# Designing a minibinder for an HD domain-containing protein

The target is an HD domain-containing protein from Bacillota.

Target sequence: MIYTELTRKALMVAYKAHKDQLDKAGKPYIFHSYHLAEQMNDEYTCCTALLHDTVEDANVTIEAIRKMFPREVADAVELLTHDKHVPYMSYVKNLKSNPIAKKVKLADLKHNMDVSRFRGVSLTSQEKEAIRHRIATKYQPASDYLSR

Starting binder sequence: SQEAEDQFDFLVVHMDYYGGTDPEKHRRILELFARLFPSTFGGLSEEEAERVLRRARRRLRRRLAAR

Every structure and every change in binding described here is a computational prediction, and none has been checked by experiment.

## Helix 1 and the surrounding interface

Up, down or flat: how does the binder mutation D9->N affect binding?

Result: Down, by prediction. In helix 1 of the binder, D9 forms a hydrogen bond with target Y15 and a salt bridge with target K19. Asparagine is similar in size but uncharged, and it only grazes target Y15. This suggests that the negative charge matters here. The starting design remains the baseline, the best design so far, on which each variant is built.

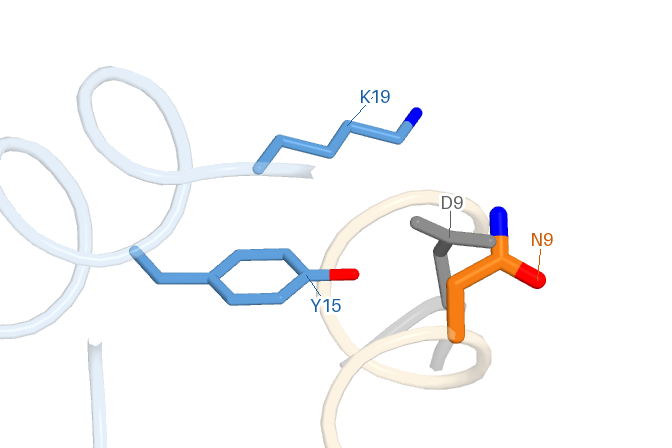
D9->N near target Y15 and K19, with the old side chain in gray, the new one in orange and target residues in blue. Here and below, any dashes link polar atoms that lie close in one sampled model; the description keeps to bonds found in a majority of the models.

Does binding get worse or better with the variant combining D9->L, F10->Y, Y17->R and L32->Q?

Result: Far worse, most likely. The variant has no reliable bound model, so only the old contacts offer clues. Binder D9 loses the charge that pairs with target K19. F10, nestled against target L11, Y15, I30 and F31, gains a polar hydroxyl. Y17, which rests on target P28 and F31, becomes charged, while L32 in helix 2 has little contact to lose. No single mutation can be blamed, and none is kept.

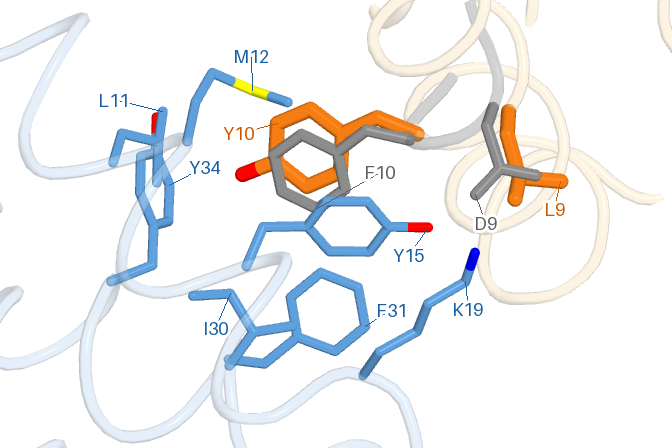
F10->Y and D9->L, laid onto the baseline pose, near target L11, Y15, K19, I30 and F31.

Do F10->Y, Y18->V, L32->A and P38->M together damage the interface?

Result: Yes, predicted binding suffers greatly. In the baseline, binder Y18 leans on target F31 and the loop residue P38 on target R8. Valine has less reach than tyrosine, and replacing proline may loosen the loop, but the variant cannot be placed with confidence. F10->Y appears again, though its own effect remains unknown. The baseline stays.

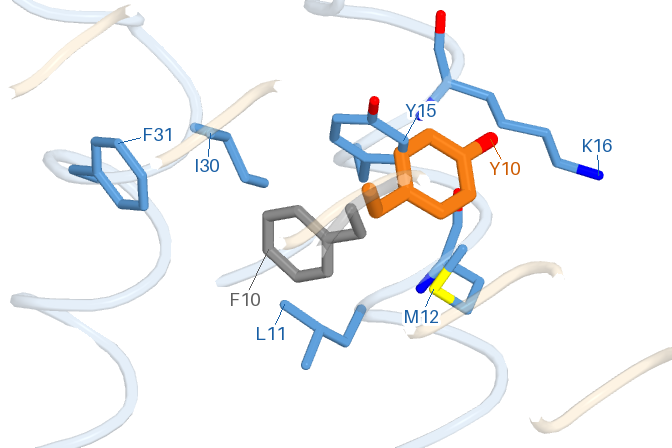
F10->Y, laid onto the baseline pose, among target L11, M12, Y15, I30 and F31.

Is binding up, down or flat with D6->Y, D9->N, R35->Y and F37->L?

Result: Sharply down in the prediction. The variant removes the acids that pair binder D6 with target K16 and binder D9 with target K19. It also alters R35 in helix 2, which has a backbone hydrogen bond to target R8, and F37 in the loop, which covers target L11 and M12. D9->N is already unfavorable alone, but without a dependable pose the larger loss cannot be traced. All four are dropped.

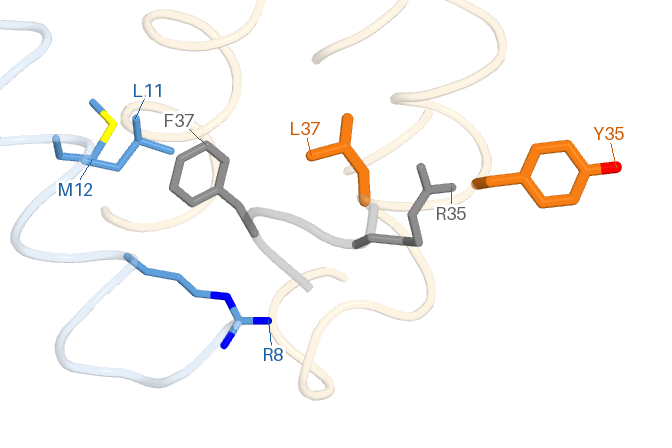
R35->Y and F37->L, laid onto the baseline pose, beside target R8, L11 and M12.

Is binding worse or better with Q7->R, F10->A, V13->P and L36->F?

Result: Much worse, most likely. In the baseline, binder Q7 touches target M12, V13 meets target Y15 and F31, and L36 sits against target Y3. No clear bound arrangement emerges for the variant. Alanine strips away the F10 ring, and proline at position 13 could disrupt helix 1. Both are plausible causes, though neither is isolated. The baseline is unchanged.

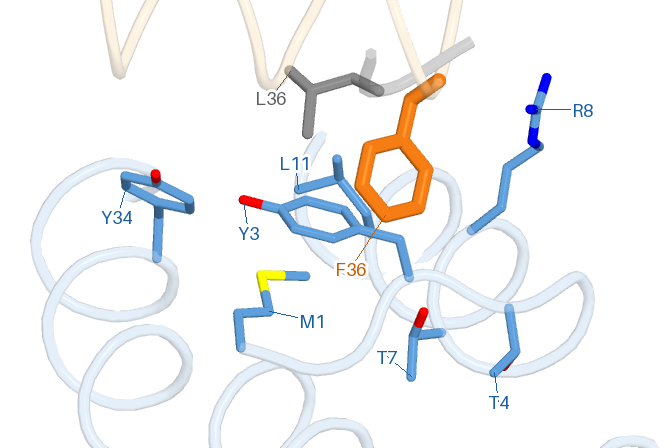
L36->F with target residues including Y3, R8, L11 and Y34.

## The loop and the ends of helix 1

Does F37->I alone damage the interface?

Result: Yes, binding likely suffers badly. The binder's F37 ring lies against target L11 and M12, and with isoleucine the binder's placement becomes uncertain. Both side chains are hydrophobic, so the inference is that shape matters too: a shorter, branched residue may not cover the same surface. F37 stays.

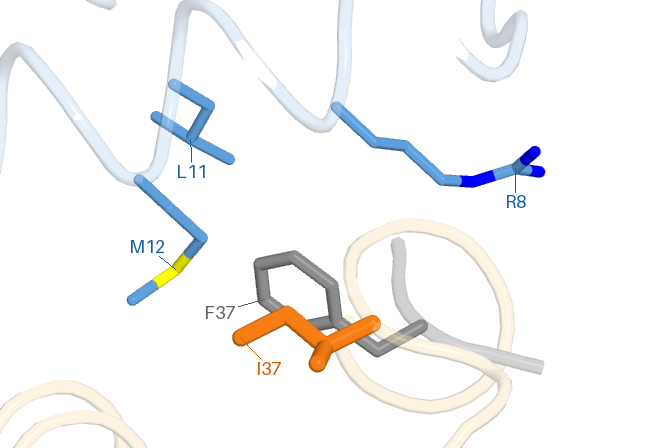
F37->I beside target R8, L11 and M12.

Up, down or flat: what does Y17->D do to binding?

Result: Predicted binding goes far down. Binder Y17, late in helix 1, rests on target P28 and F31, a nonpolar patch that suits an aromatic ring. The variant yields no trustworthy pose. Aspartate probably gives up that packing and brings a charge that is costly to bury. Y17 is retained.

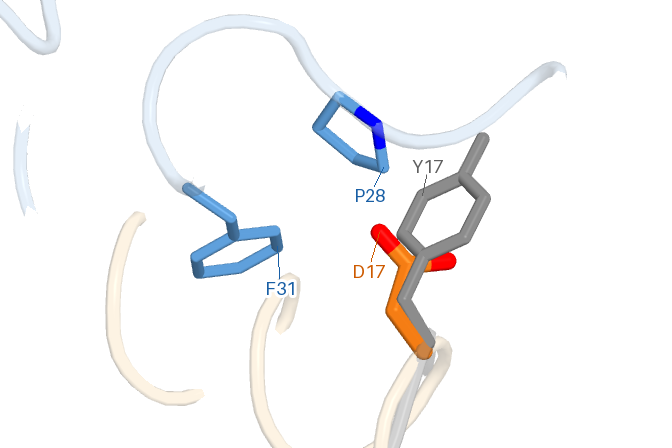
Y17->D, laid onto the baseline pose, next to target P28 and F31.

Does binding get worse or better with D6->L?

Result: Better, most likely. Early in helix 1, binder D6 forms a salt bridge with target K16. Leucine instead settles against target M12, Y15 and K16. A salt bridge near solvent often contributes little because water competes for both charges, so the added nonpolar packing plausibly outweighs its loss. This variant becomes the baseline.

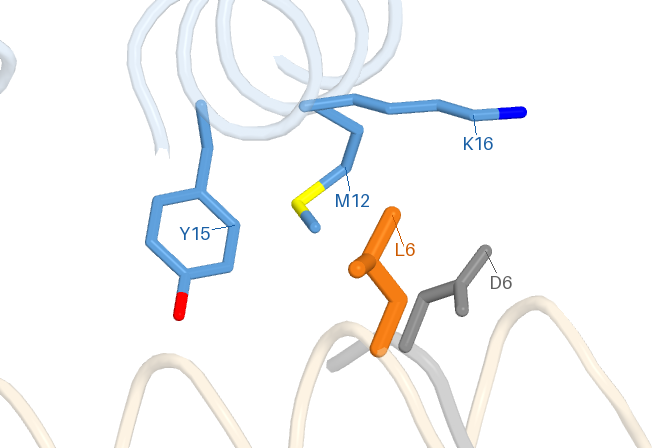
D6->L beside target M12, Y15 and K16.

## Helix 2 and the adjoining loop

Does L36->F on its own damage the interface?

Result: Yes, a large loss of binding is predicted. Binder L36 contacts target Y3 and makes a backbone hydrogen bond to target R8. Phenylalanine keeps both and also reaches target Y34, but neighboring binder R35 loses its backbone hydrogen bond to target R8. The bulkier ring may nudge the end of helix 2 out of position. The baseline keeps L36.

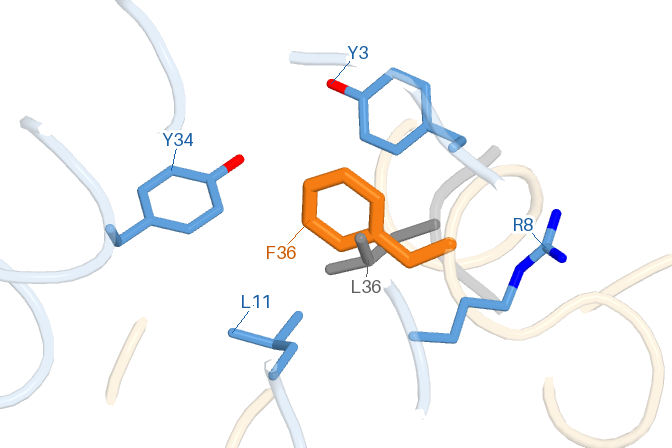
L36->F among target Y3, R8, L11 and Y34.

Do F10->M, Y18->I, L36->I and F37->L send binding up or down, or leave it flat?

Result: Steeply down, as computed. The binder loses aromatic rings at positions 10, 18 and 37, which between them cover target L11, M12, Y15, I30 and F31. The side chain facing target Y3 also changes shape. The replacements are all hydrophobic, which hints that oiliness alone is not enough, but there is no reliable pose to show which one matters. None is carried forward.

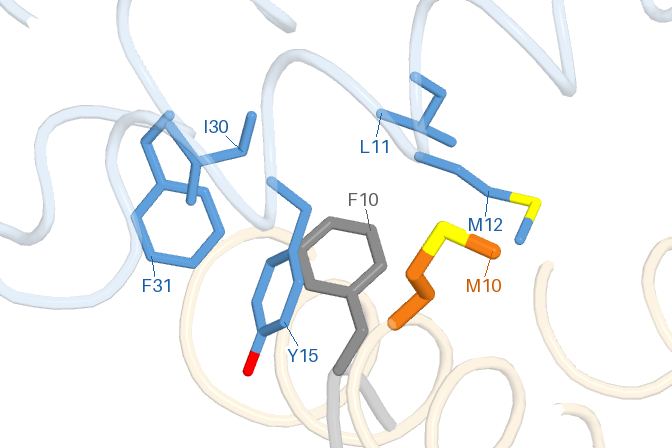
F10->M among target L11, M12, Y15, I30 and F31.

With L6 now in the baseline, is binding worse or better after F37->I?

Result: Far worse again, most likely. This time the complex can be modelled. Binder I37 still touches target M12 but no longer reaches target L11. Elsewhere, binder F10 loses target F31 while H14 picks up target Y34. This supports the idea that the loop needs the reach of phenylalanine, and F37 stays.

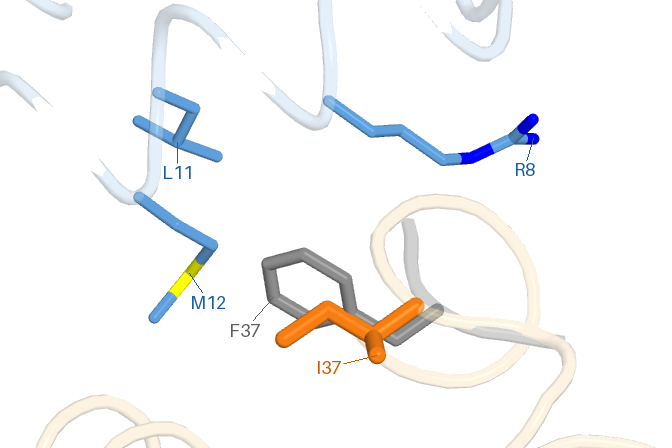
F37->I near target R8, L11 and M12.

## Around target F31

Does Y18->K damage the interface?

Result: No, it likely benefits binding. Lysine at this helix 1 position lies against target F31 just as tyrosine does, presumably through the hydrocarbon part of its side chain. No new contact appears, and binder F10 loses its contact with target F31, so the contacts do not explain the gain. Y18->K joins D6->L in the baseline.

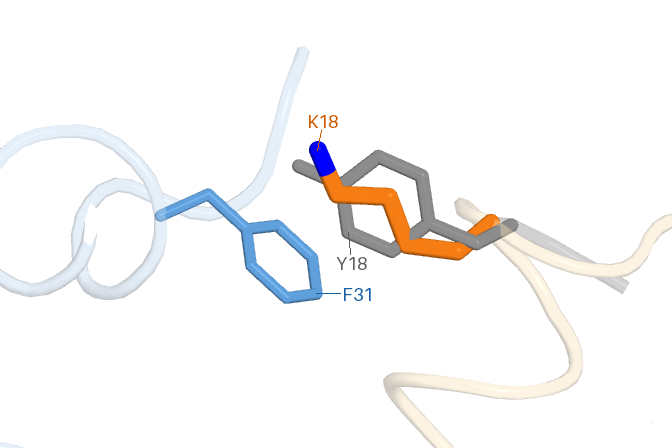
Y18->K beside target F31.

Up, down or flat: how does binding respond to H14->F?

Result: Down, according to the prediction. Binder H14 in helix 1 touches target F31, and phenylalanine extends that contact to target Y34. Binder Y17 also gains target K27, but F37 comes away from target L11. That loss may outweigh the additions, a reminder to inspect the whole interface after a local change. The baseline keeps H14.

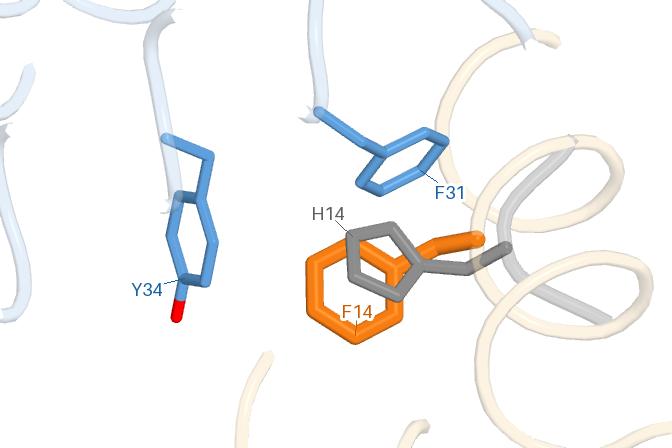
H14->F beside target F31 and Y34.

## The loop and the region of target Y3, R8 and M12

Does S39->A make binding worse or better?

Result: Most likely neither. Binder position 39 lies in the loop, and neither serine nor alanine makes lasting contact with the target. The hydroxyl therefore seems to matter little to the interface. The mutation is not adopted here.

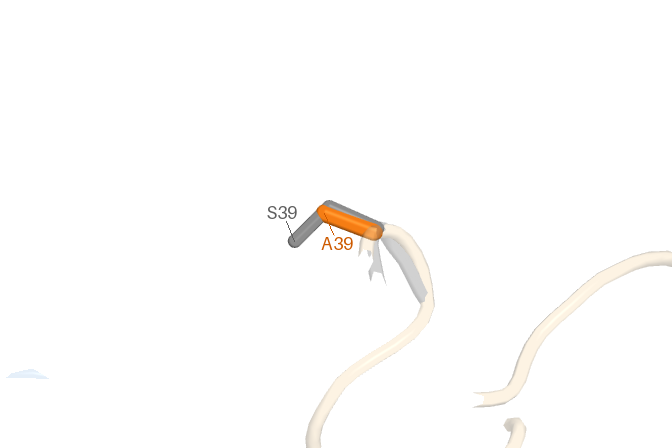
S39->A, with no target residue close enough to be drawn.

Does the L36->Y variant damage the interface?

Result: Yes, binding is expected to suffer severely. Tyrosine preserves the contact with target Y3 and the backbone hydrogen bond to target R8. However, binder R35 and P38 both lose their hold on that arginine. Along helix 1, H14 gains target Y34, Y17 gains target K27 and K18 forms a salt bridge with target E38, apparently without compensating. As with phenylalanine, a ring at position 36 seems to disturb the fit around target R8. L36 stays.

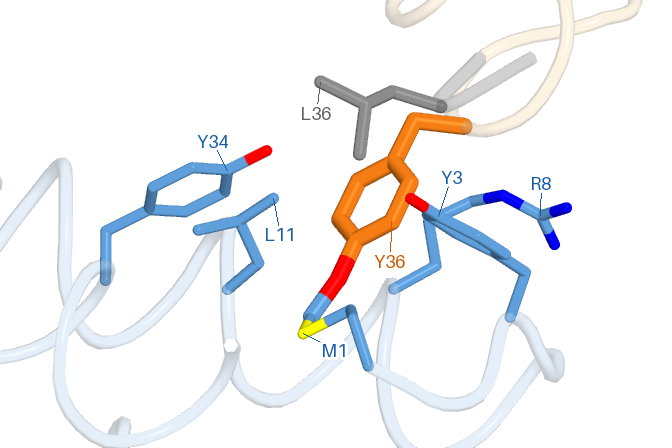
L36->Y among target M1, Y3, R8, L11 and Y34.

Is binding up, down or flat with L6->F?

Result: Far down, by prediction. In the current baseline, binder L6 rests on target M12 and Y15. Phenylalanine adds target L11, and other helix 1 residues gain packing against target Y15 and Y34. Yet binder D9 loses its salt bridge with target K19, Q7 leaves target M12 and F37 leaves target L11. The larger ring probably displaces useful interactions as it makes room for itself. The baseline stands.

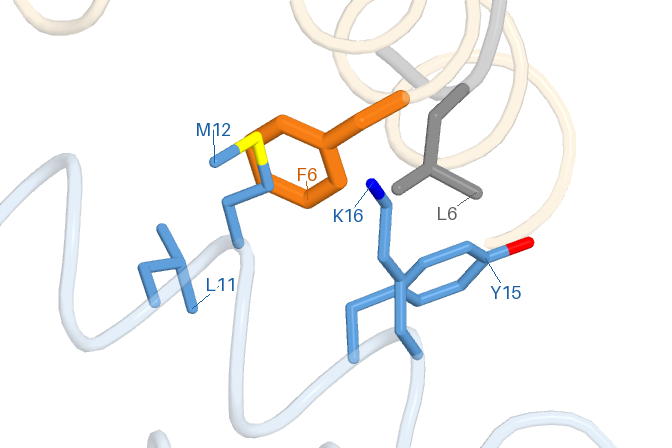
L6->F near target L11, M12, Y15 and K16.

Does binding get worse or better with L6->D, H14->F, R35->I and S39->A together?

Result: Better, most likely. In helix 2, binder I35 retains the backbone hydrogen bond to target R8 and adds packing against target Y3, while L36 gains target L11. F14 spans target F31 and Y34, where histidine meets only the former. The restored D6 gives up leucine's packing and merely brushes target M12, Y15 and K16, and A39 has no steady contact.

Tested singly, H14->F is unfavorable, S39->A is neutral, and aspartate trails leucine at position 6 in an earlier background. R35->I is thus a tempting explanation, but it is never tested alone and the mutations may depend on one another. All four are carried forward.

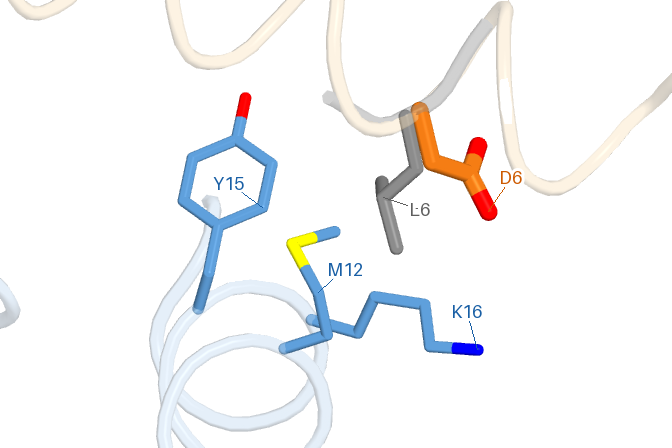
L6->D beside target M12, Y15 and K16.

## The whole interface

This last variant is the best overall, and it is predicted to bind far better than the starting design. It carries H14->F, Y18->K, R35->I and S39->A, with position 6 back to aspartate.

Final binder sequence: SQEAEDQFDFLVVFMDYKGGTDPEKHRRILELFAILFPATFGGLSEEEAERVLRRARRRLRRRLAAR

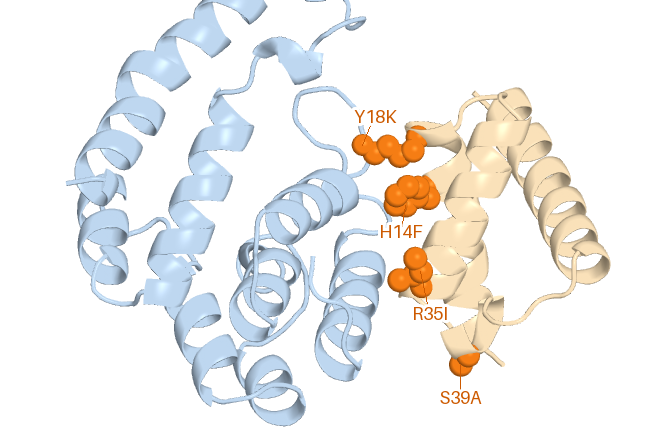
The final complex, with the target in pale blue, the binder in pale orange and side chains that differ from the start as orange spheres.

Along binder helix 1, the predictions favor a mostly nonpolar face with an acid at position 9 to pair with target K19. F10 covers target L11, Y15 and I30, and V13 and aromatic Y17 cover target P28 and F31, although positions 10 and 13 are only varied in combinations. Lysine is preferred to tyrosine at position 18. Position 6 prefers leucine in single comparisons but can accommodate aspartate.

In helix 2 and the loop, they favor leucine at 36 against target Y3, phenylalanine at 37 across target L11 and M12, and intact backbone hydrogen bonds from positions 35 and 36 to target R8. Hydrophobic I35 and F14 are supported only as part of a combination.

The predictions argue against neutralizing binder D9, placing aspartate at 17, swapping F37 for isoleucine, or putting aromatic rings at 6 or 36. They favor side chains that add packing while leaving the interactions with target R8, L11 and K19 in place.